The target was NuoE, a subunit of bacterial NADH-quinone oxidoreductase (respiratory complex I). Its binding site combined a largely nonpolar helical surface with neighboring loops and strands that carried several acidic side chains. The starting design was a helical minibinder of 84 residues that met this site mainly through helices 1 and 4. All structures and effects on binding described here were computed rather than measured.

Target sequence: MIIDQEIRAKMDKLREHLPTEQSLLLPLLHAMQAKEGWISTEAMREAATYLQLAPARVQEVVSFYTMYNRKPVGKKHVQVCTNVACFLRGADKLVTGLEERLGIHCGQTTKDGKYTLTEVECLAACGTAPVMQVNDDYYENLDENSVNTIMDKLDSELRHG

Starting binder sequence: GEELFEFLLEEVEDELLFLAEHFKNKKEVEDKVREALKNGHESAYKAIEAFKKEKDKELFIEFRMLMRALMEIHRRRRREERRQ

The predicted pose of the binder on its target:
């Protein structure tokens, strides 16, 4: 089962302060994705059963938000915001630099399975653009140098981990 | 349609306001979350900056995830309104 005791304990704490099972859906999906890397059909089925929601409702939610991965992703999922505000601050150049560094285009995963690169419309960080999110970590006020420093750190983590 | 947007907004509002109650500056965070629920983009950034004072990294990660969800609802809603 994807929803293990650790996830159940986290939901139990949140449930103490929320009015309905529906209120737990986004935190539950986030925890399941942190564990599995993506939201599978099995994950959606388990979530629906756990929260007593219609499976179609869970699928609507998962399909609505770009933050839920509908296919497996690399160990590090690099999401770059390219909306208008981010674009005006040079996000397109950062994307190009990342594509060159990783040897892939957006939407693709490196052959070694280490990285997936994705463009997204918003990371809720327009005031600190350019911004990217790597799994749960946000990196803000980016330029070419800071992106390269971050990627060097991530490469090192993947070698030691 | 509009029922989906209302469902999603209610879901995100409950969790955001729950998380905001854990702060010493909870009034500031609550005010900025409520503004973000009405207005979107600018208010989302300000809510995140106010919440950034939180030392619990896991709460901050959850808050940012919910703020990202809120922003997506607003973007999709505006897109749907322009089609009408």
């Amino acid at each position: 089962m994807i929803i293990d005791q650790e996830i159940r304990a986290k939901m139990d704490k949140l449930r103490e302060h929320l009015p309905t099972e529906q209120s737990l859906l986004l935190p539950l999906l986030h925890a399941m994705q942190a564990k599995e890397g993506w939201i599978s059909t099995e994950a959606m089925r388990e979530a629906a059963t756990y929260l007593q929601l219609a499976p179609a409702r869970v699928q609507e939610v998962v399909s609505f938000y770009t933050m839920y991965n509908r296919k497996p992703v690399g160990k590090k999922h690099v999401q770059v915001c390219t909306n208008v505000a981010c674009f005006l601050r040079g996000a397109d150049k950062l994307v190009t630099g990342l594509e060159e560094r990783l040897g892939i285009h957006c939407g693709q995963t490196t052959k070694d399975g280490k990285y997936t690169l994705t463009e997204v419309e918003c990371l809720a960080a327009c005031g600190t653009a350019p911004v990217m999110q790597v799994n749960d970590d946000y990196y803000e006020n980016l330029d070419e140098n800071s992106v390269n420093t971050i990627m060097d750190k991530l490469d090192s983590e993947l070698r030691h981990g | 349609g509009e029922e989906l947007f209302e469902f999603l907004l209610e879901e995100v509002e409950d969790e955001l306001l729950f998380l905001a109650e854990h702060f010493k500056n909870k009034k500031e965070v609550e005010d900025k979350v409520r503004e973000a629920l009405k207005n979107g983009h600018e208010s989302a950034y300000k809510a995140i900056e106010a919440f950034k004072k939180e030392k619990d990294k896991e709460l901050f990660i959850e808050f940012r995830m919910l703020m990202r969800a809120l922003m997506e609802i607003h973007r999709r809603r505006r897109r749907e309104e322009r089609r009408q």

Each mutant was built on the incumbent, the best design up to that point, and compared with it. Substitutions always refer to the binder.

Mutant 1 combined F5Y, E15A and M65K, and the modelled interaction got weaker. Tyrosine at position 5 still rested on target F64, but alanine at 15 no longer reached target P27. Binder M65 had packed against target L26, H30 and M67, whereas lysine retained only H30. The loss of nonpolar contact was a plausible cause, and the starting design remained the incumbent.

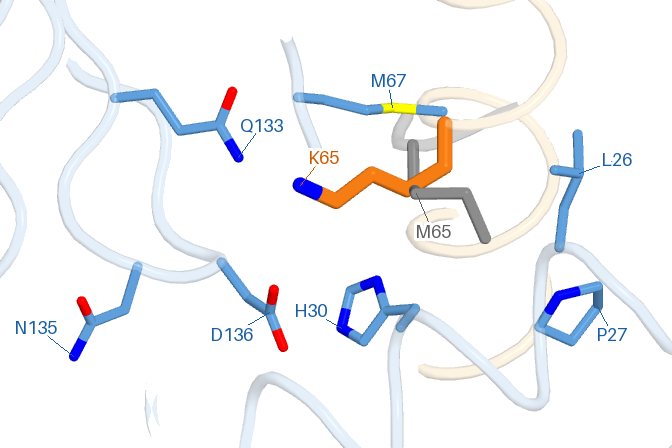
M65K near target L26, H30 and M67, with the old side chain in gray, the new one in orange and target residues in blue. These views use one predicted model apiece and draw its polar contacts as dashes; the text follows the consensus of the predictions, so the two can differ.

With E11K and E62D, mutant 2 decreased in predicted affinity. Binder E11 had lain against target L25 and L26, but the lysine lay against Q22 instead. Aspartate, a methylene shorter than glutamate, lost the packing on target P27 and the hydrogen bond to H30 that binder E62 had provided.

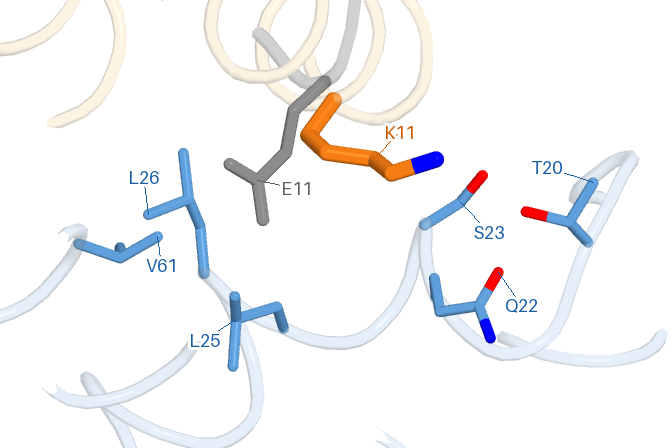
E11K among target Q22, S23, L25 and L26.

Mutant 3 carried E11Y, E62N and R64F and was computed to be strongly unfavorable. The tyrosine packed on target Q22, L25 and V61 but left L26, and the asparagine made no lasting contact. Phenylalanine at 64 kept target Y138 and added L123, yet could not replace the salt bridge from binder R64 to target E140. The added aromatic packing apparently did not offset these losses.

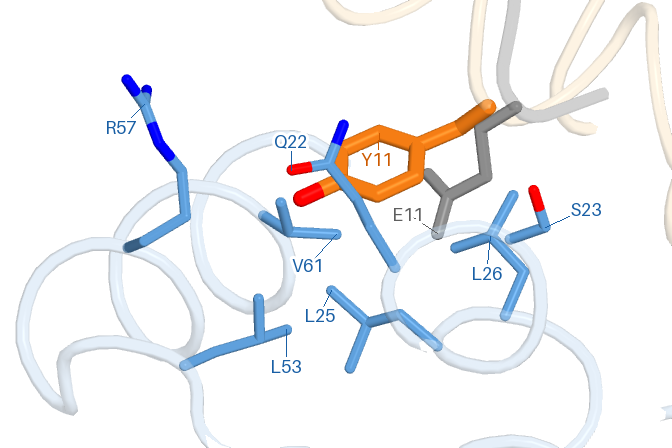
E11Y with target Q22, L25, L26 and V61.

F7Q, E62L and A69Y, in mutant 4, weakened the modelled interaction. Glutamine gave up the packing of binder F7 on target Q22 and R57, and leucine at 62 touched target L18 and P27 without the hydrogen bond to H30. Tyrosine at 69 extended beyond target Y65 to L26, M67 and Y68, hydrogen-bonding to the last. Meanwhile binder D14 lost target P19 and S23, suggesting that helix 1 had been disturbed.

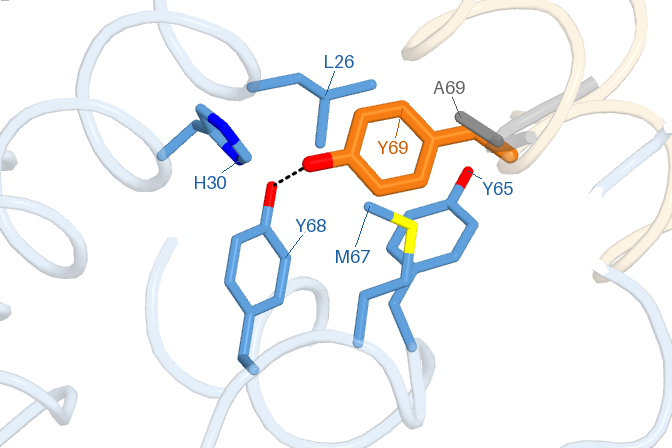
A69Y beside target L26, Y65, M67 and Y68.

For mutant 5, bearing E11L, R64I and E72Q, predicted affinity decreased. Leucine at 11 broadened the packing around target L25 and L26, and glutamine at 72 preserved the hydrogen bonds to target T66. Isoleucine at 64 stayed on target Y138 but forfeited the E140 salt bridge. That loss, along with binder E62 leaving target P27 and H30, may have outweighed the gains.

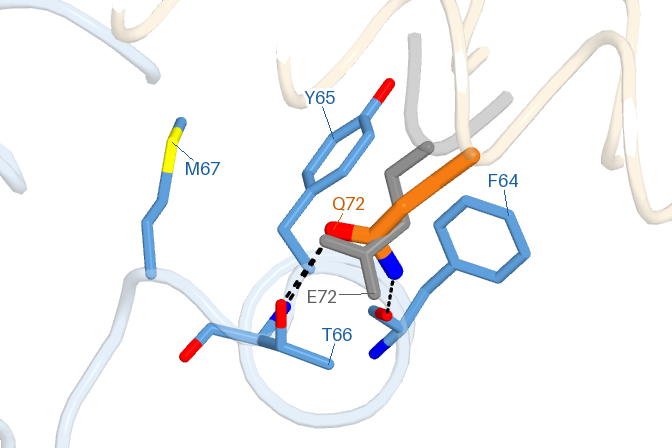
E72Q against target F64, Y65 and T66.

Mutant 6 paired E11K with R68N, and the modelled interaction became much weaker. Binder R68 had hydrogen-bonded to target T66, Q79 and Q133 while packing on M67 and L123. The short asparagine replaced all of this with a hydrogen bond to target Y138. Because E11K had also appeared in the less severely affected mutant 2, the loss of the arginine probably accounted for much of the decline.

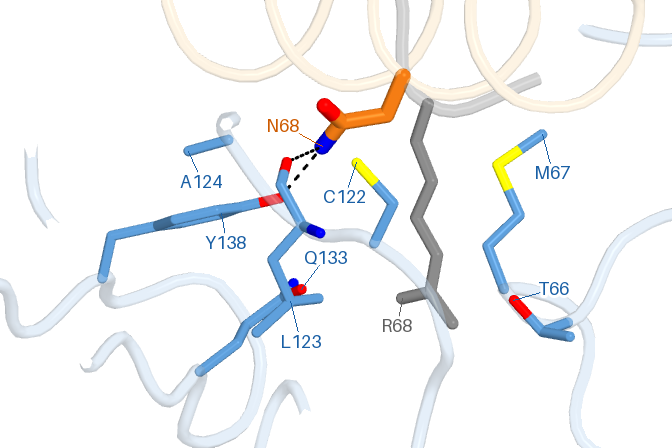
R68N surrounded by target T66, M67, L123, Q133 and Y138.

The combination of R64V and M67L in mutant 7 was computed to be unfavorable. Binder position 67 only grazed target A124 with either side chain. Valine at 64 kept target Y138 but, like phenylalanine and isoleucine earlier, left E140 without this cationic partner, the likelier explanation. The salt bridge between binder R79 and target E121 also disappeared.

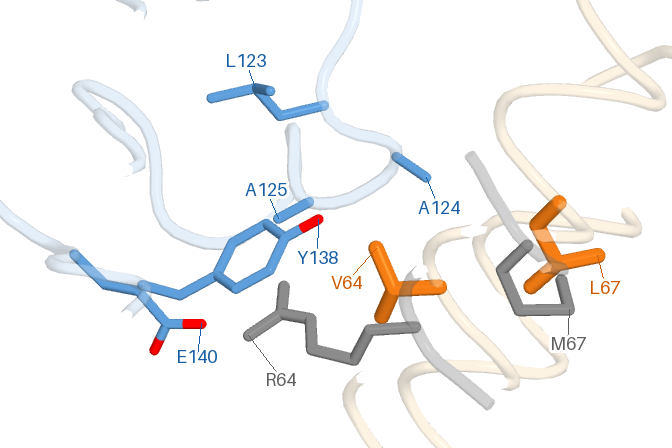
R64V and M67L near target A124, Y138 and E140.

Mutant 8 introduced I61E and E72L, which lowered predicted affinity. Binder I61 had packed on target D136, whereas glutamate found no stable partner, perhaps being repelled by D136 and D137. Leucine at 72 touched target Y65 and E121 but could not reproduce the hydrogen bonds from binder E72 to the side chain and backbone of target T66.

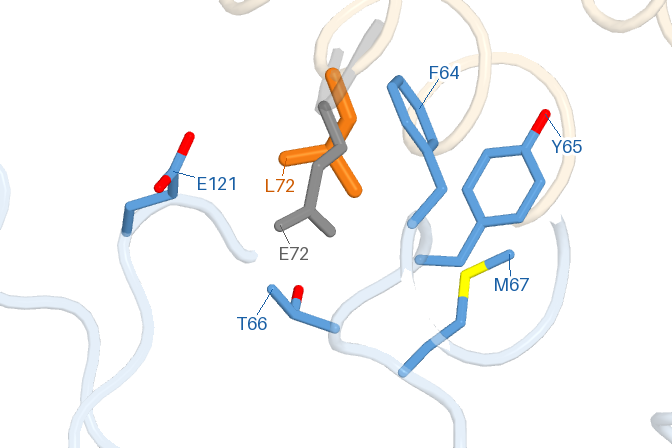
E72L with target Y65, T66 and E121.

In mutant 9, F18Y, Y45E and R76K made the modelled interaction stronger. Tyrosine at 18 kept the packing on target L14, H17 and L18, and lysine at 76 kept both the packing and the backbone hydrogen bond at target F64. The clearest difference was in helix 3, where Y45 had rested on target G127 and T128. The glutamate lay along target A124, A125 and C126 and hydrogen-bonded to the backbone of C126 and G127. Loop amides suit a carboxylate, although this substitution was not tested alone. All three were carried forward in the new incumbent.

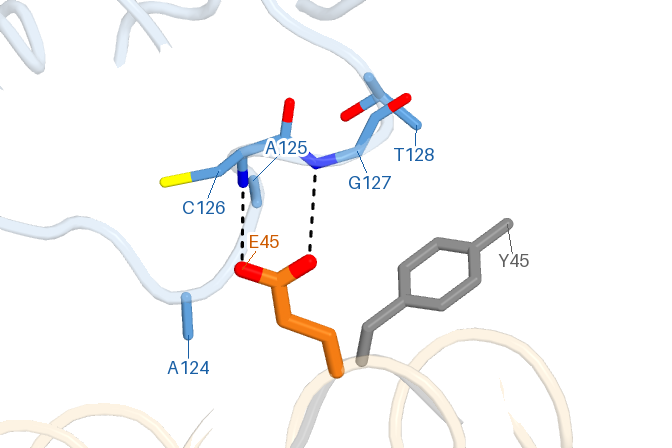
Y45E at the target loop running from A124 to T128.

Mutant 10, with I61T and R75K, left predicted affinity essentially unchanged. Threonine made only marginal contact with target D136, and lysine retained the salt bridge to target E121 without the arginine's packing. Those packing contacts therefore seemed to matter little, and mutant 9 stayed in place.

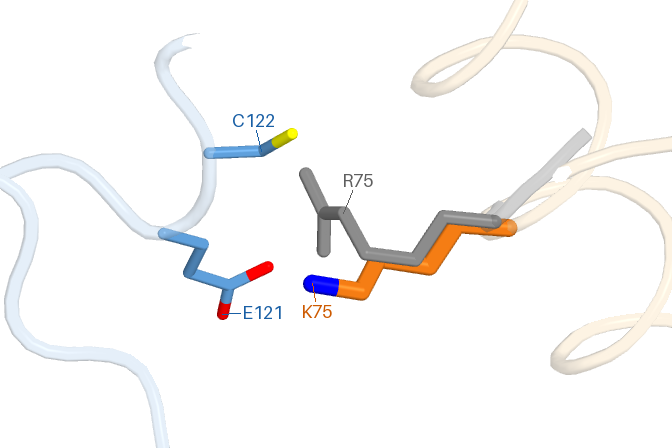
R75K next to target E121 and C122.

L4R, E11Y and R68K were computed to be unfavorable together in mutant 11. Position 4 exchanged target E60 for F64, and tyrosine at 11 again left target L26. Lysine at 68 held on to target L123 and Q133 but lost M67 and the hydrogen bonds to T66, Q79 and the C122 backbone. This suggested that the site used arginine's branched set of hydrogen-bond donors as well as its charge.

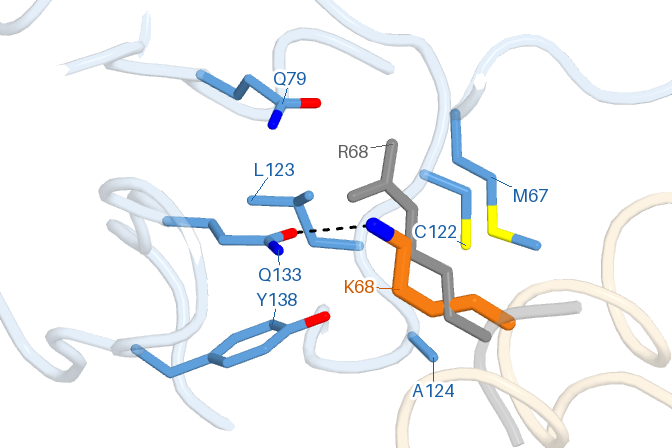
R68K among target Q79, C122, L123 and Q133.

Mutant 12 contained E45R, K52R and M65Y, and the modelled interaction was about as strong as before. Arginine at 45 lost hold of the target loop, while arginine at 52 kept the salt bridge to target E140 and added packing on T128. Tyrosine at 65 retained target H30 and M67 and gained packing and a hydrogen bond with target Y68. Either gains balanced losses or binder E45 mattered less than its contacts implied. The substitutions were not retained.

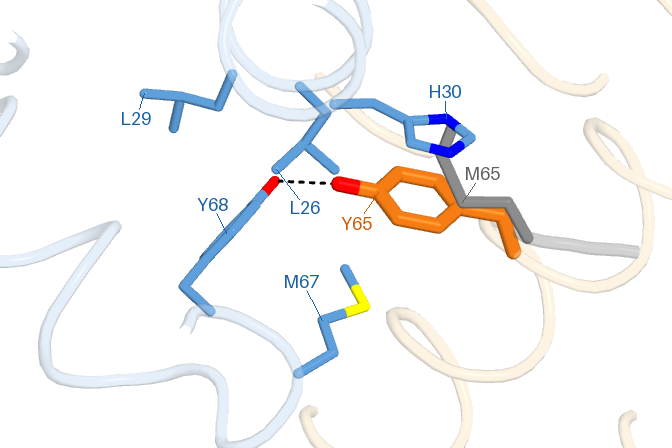
M65Y with target H30, M67 and Y68.

With L8Y, E15R and E72A, mutant 13 showed a large decrease in predicted affinity. Tyrosine at 8 added target V61 to F64 and Y65, and arginine at 15 traded target P27 for L18. Alanine at 72 removed the hydrogen bonds to target T66 and hardly reached Y65. Binder L4 and E11 also lost their packing, so the larger side chains may have displaced helix 1 while helix 4 lost a polar anchor.

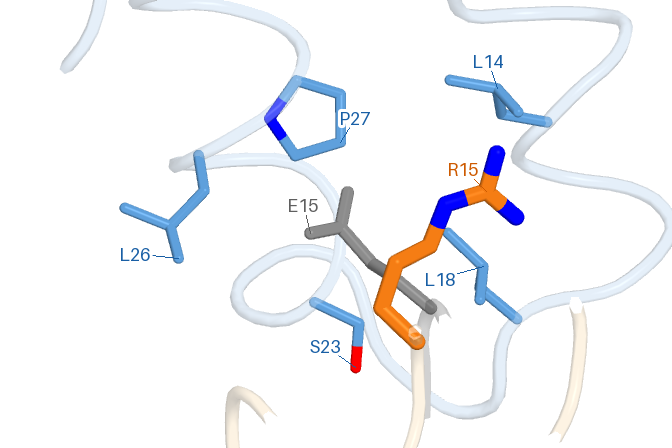
E15R near target L18, S23 and P27.

Mutant 14 combined E15N and I61R, and predicted affinity increased. Asparagine kept the packing on target P27, which alanine and arginine had lost, and added a hydrogen bond to the backbone of target S23. Arginine at 61 still packed on target D136, but also hydrogen-bonded to its backbone and formed a salt bridge with D137. A cation plausibly suited this acidic patch, where glutamate had found no partner. The two contributions could not be separated, and both were carried into the new incumbent.

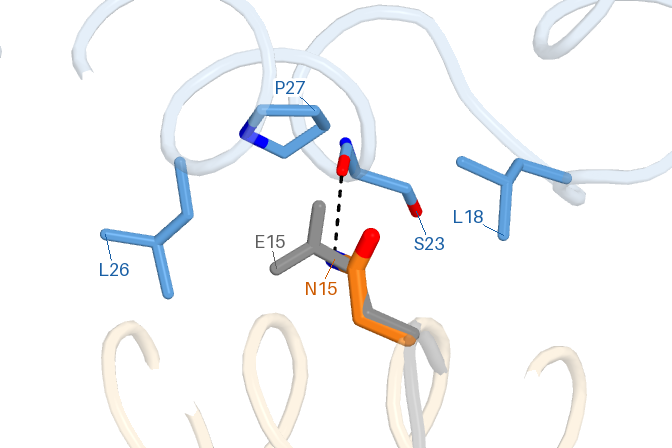
E15N beside target S23, L26 and P27.

L66M and A69L, in mutant 15, were computed to be roughly neutral. Methionine made fuller contact with target L26, and leucine reached target L26 and M67 in addition to Y65. However, binder E11 lost its hydrogen bonds to the backbone of target L25 and L26, and binder R68 lost its bond to target T66. The extra packing may have come at the expense of these polar contacts, and the incumbent was kept.

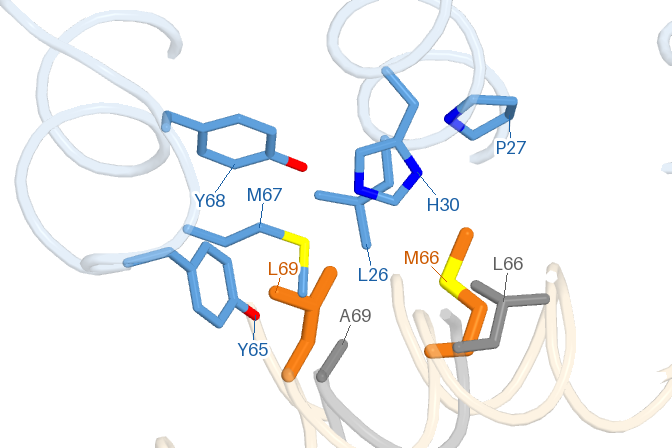
L66M and A69L near target L26, Y65 and M67.

Mutant 14 was the best design overall, differing from the start by E15N, F18Y, Y45E, I61R and R76K. Its predicted affinity was much higher than that of the starting design, and its interface was modelled with confidence.

Final binder sequence: GEELFEFLLEEVEDNLLYLAEHFKNKKEVEDKVREALKNGHESAEKAIEAFKKEKDKELFREFRMLMRALMEIHRKRRREERRQ

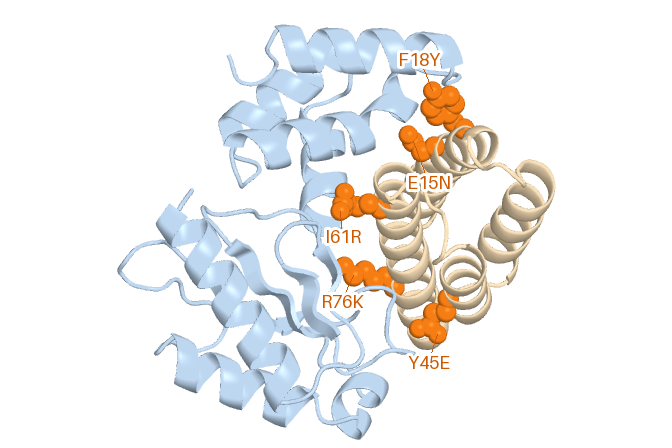
The final complex, with the target in pale blue, the binder in pale orange and side chains that differ from the start as orange spheres.

Taken together, the predictions favored a polar network on binder helix 4, although most evidence came from combined substitutions. It comprised arginine at 68 for target T66, Q79 and Q133, glutamate at 72 for target T66, and arginines at 61 and 64 for target D137 and E140. Lysine or arginine appeared acceptable at binder 52 and 75, near target E140 and E121. Glutamate at 45 arrived with an improvement but was not among the final steady contacts, leaving its role uncertain.

On helix 1, the favored design covered target F64 and Y65 with nonpolar side chains at 5 and 8 and placed aromatic rings at 7 and 18. Glutamate at 11 and asparagine at 15 hydrogen-bonded to the target backbone at L25, L26 and S23. The predictions argued against replacing binder E11, R68 or E72, putting a hydrophobic residue at 64, or placing an acid at 61. Added bulk at 65 or 69 brought no net gain in the combinations tried. In the models, this target was best served by side chains that kept their packing while also supplying a hydrogen bond or a complementary charge.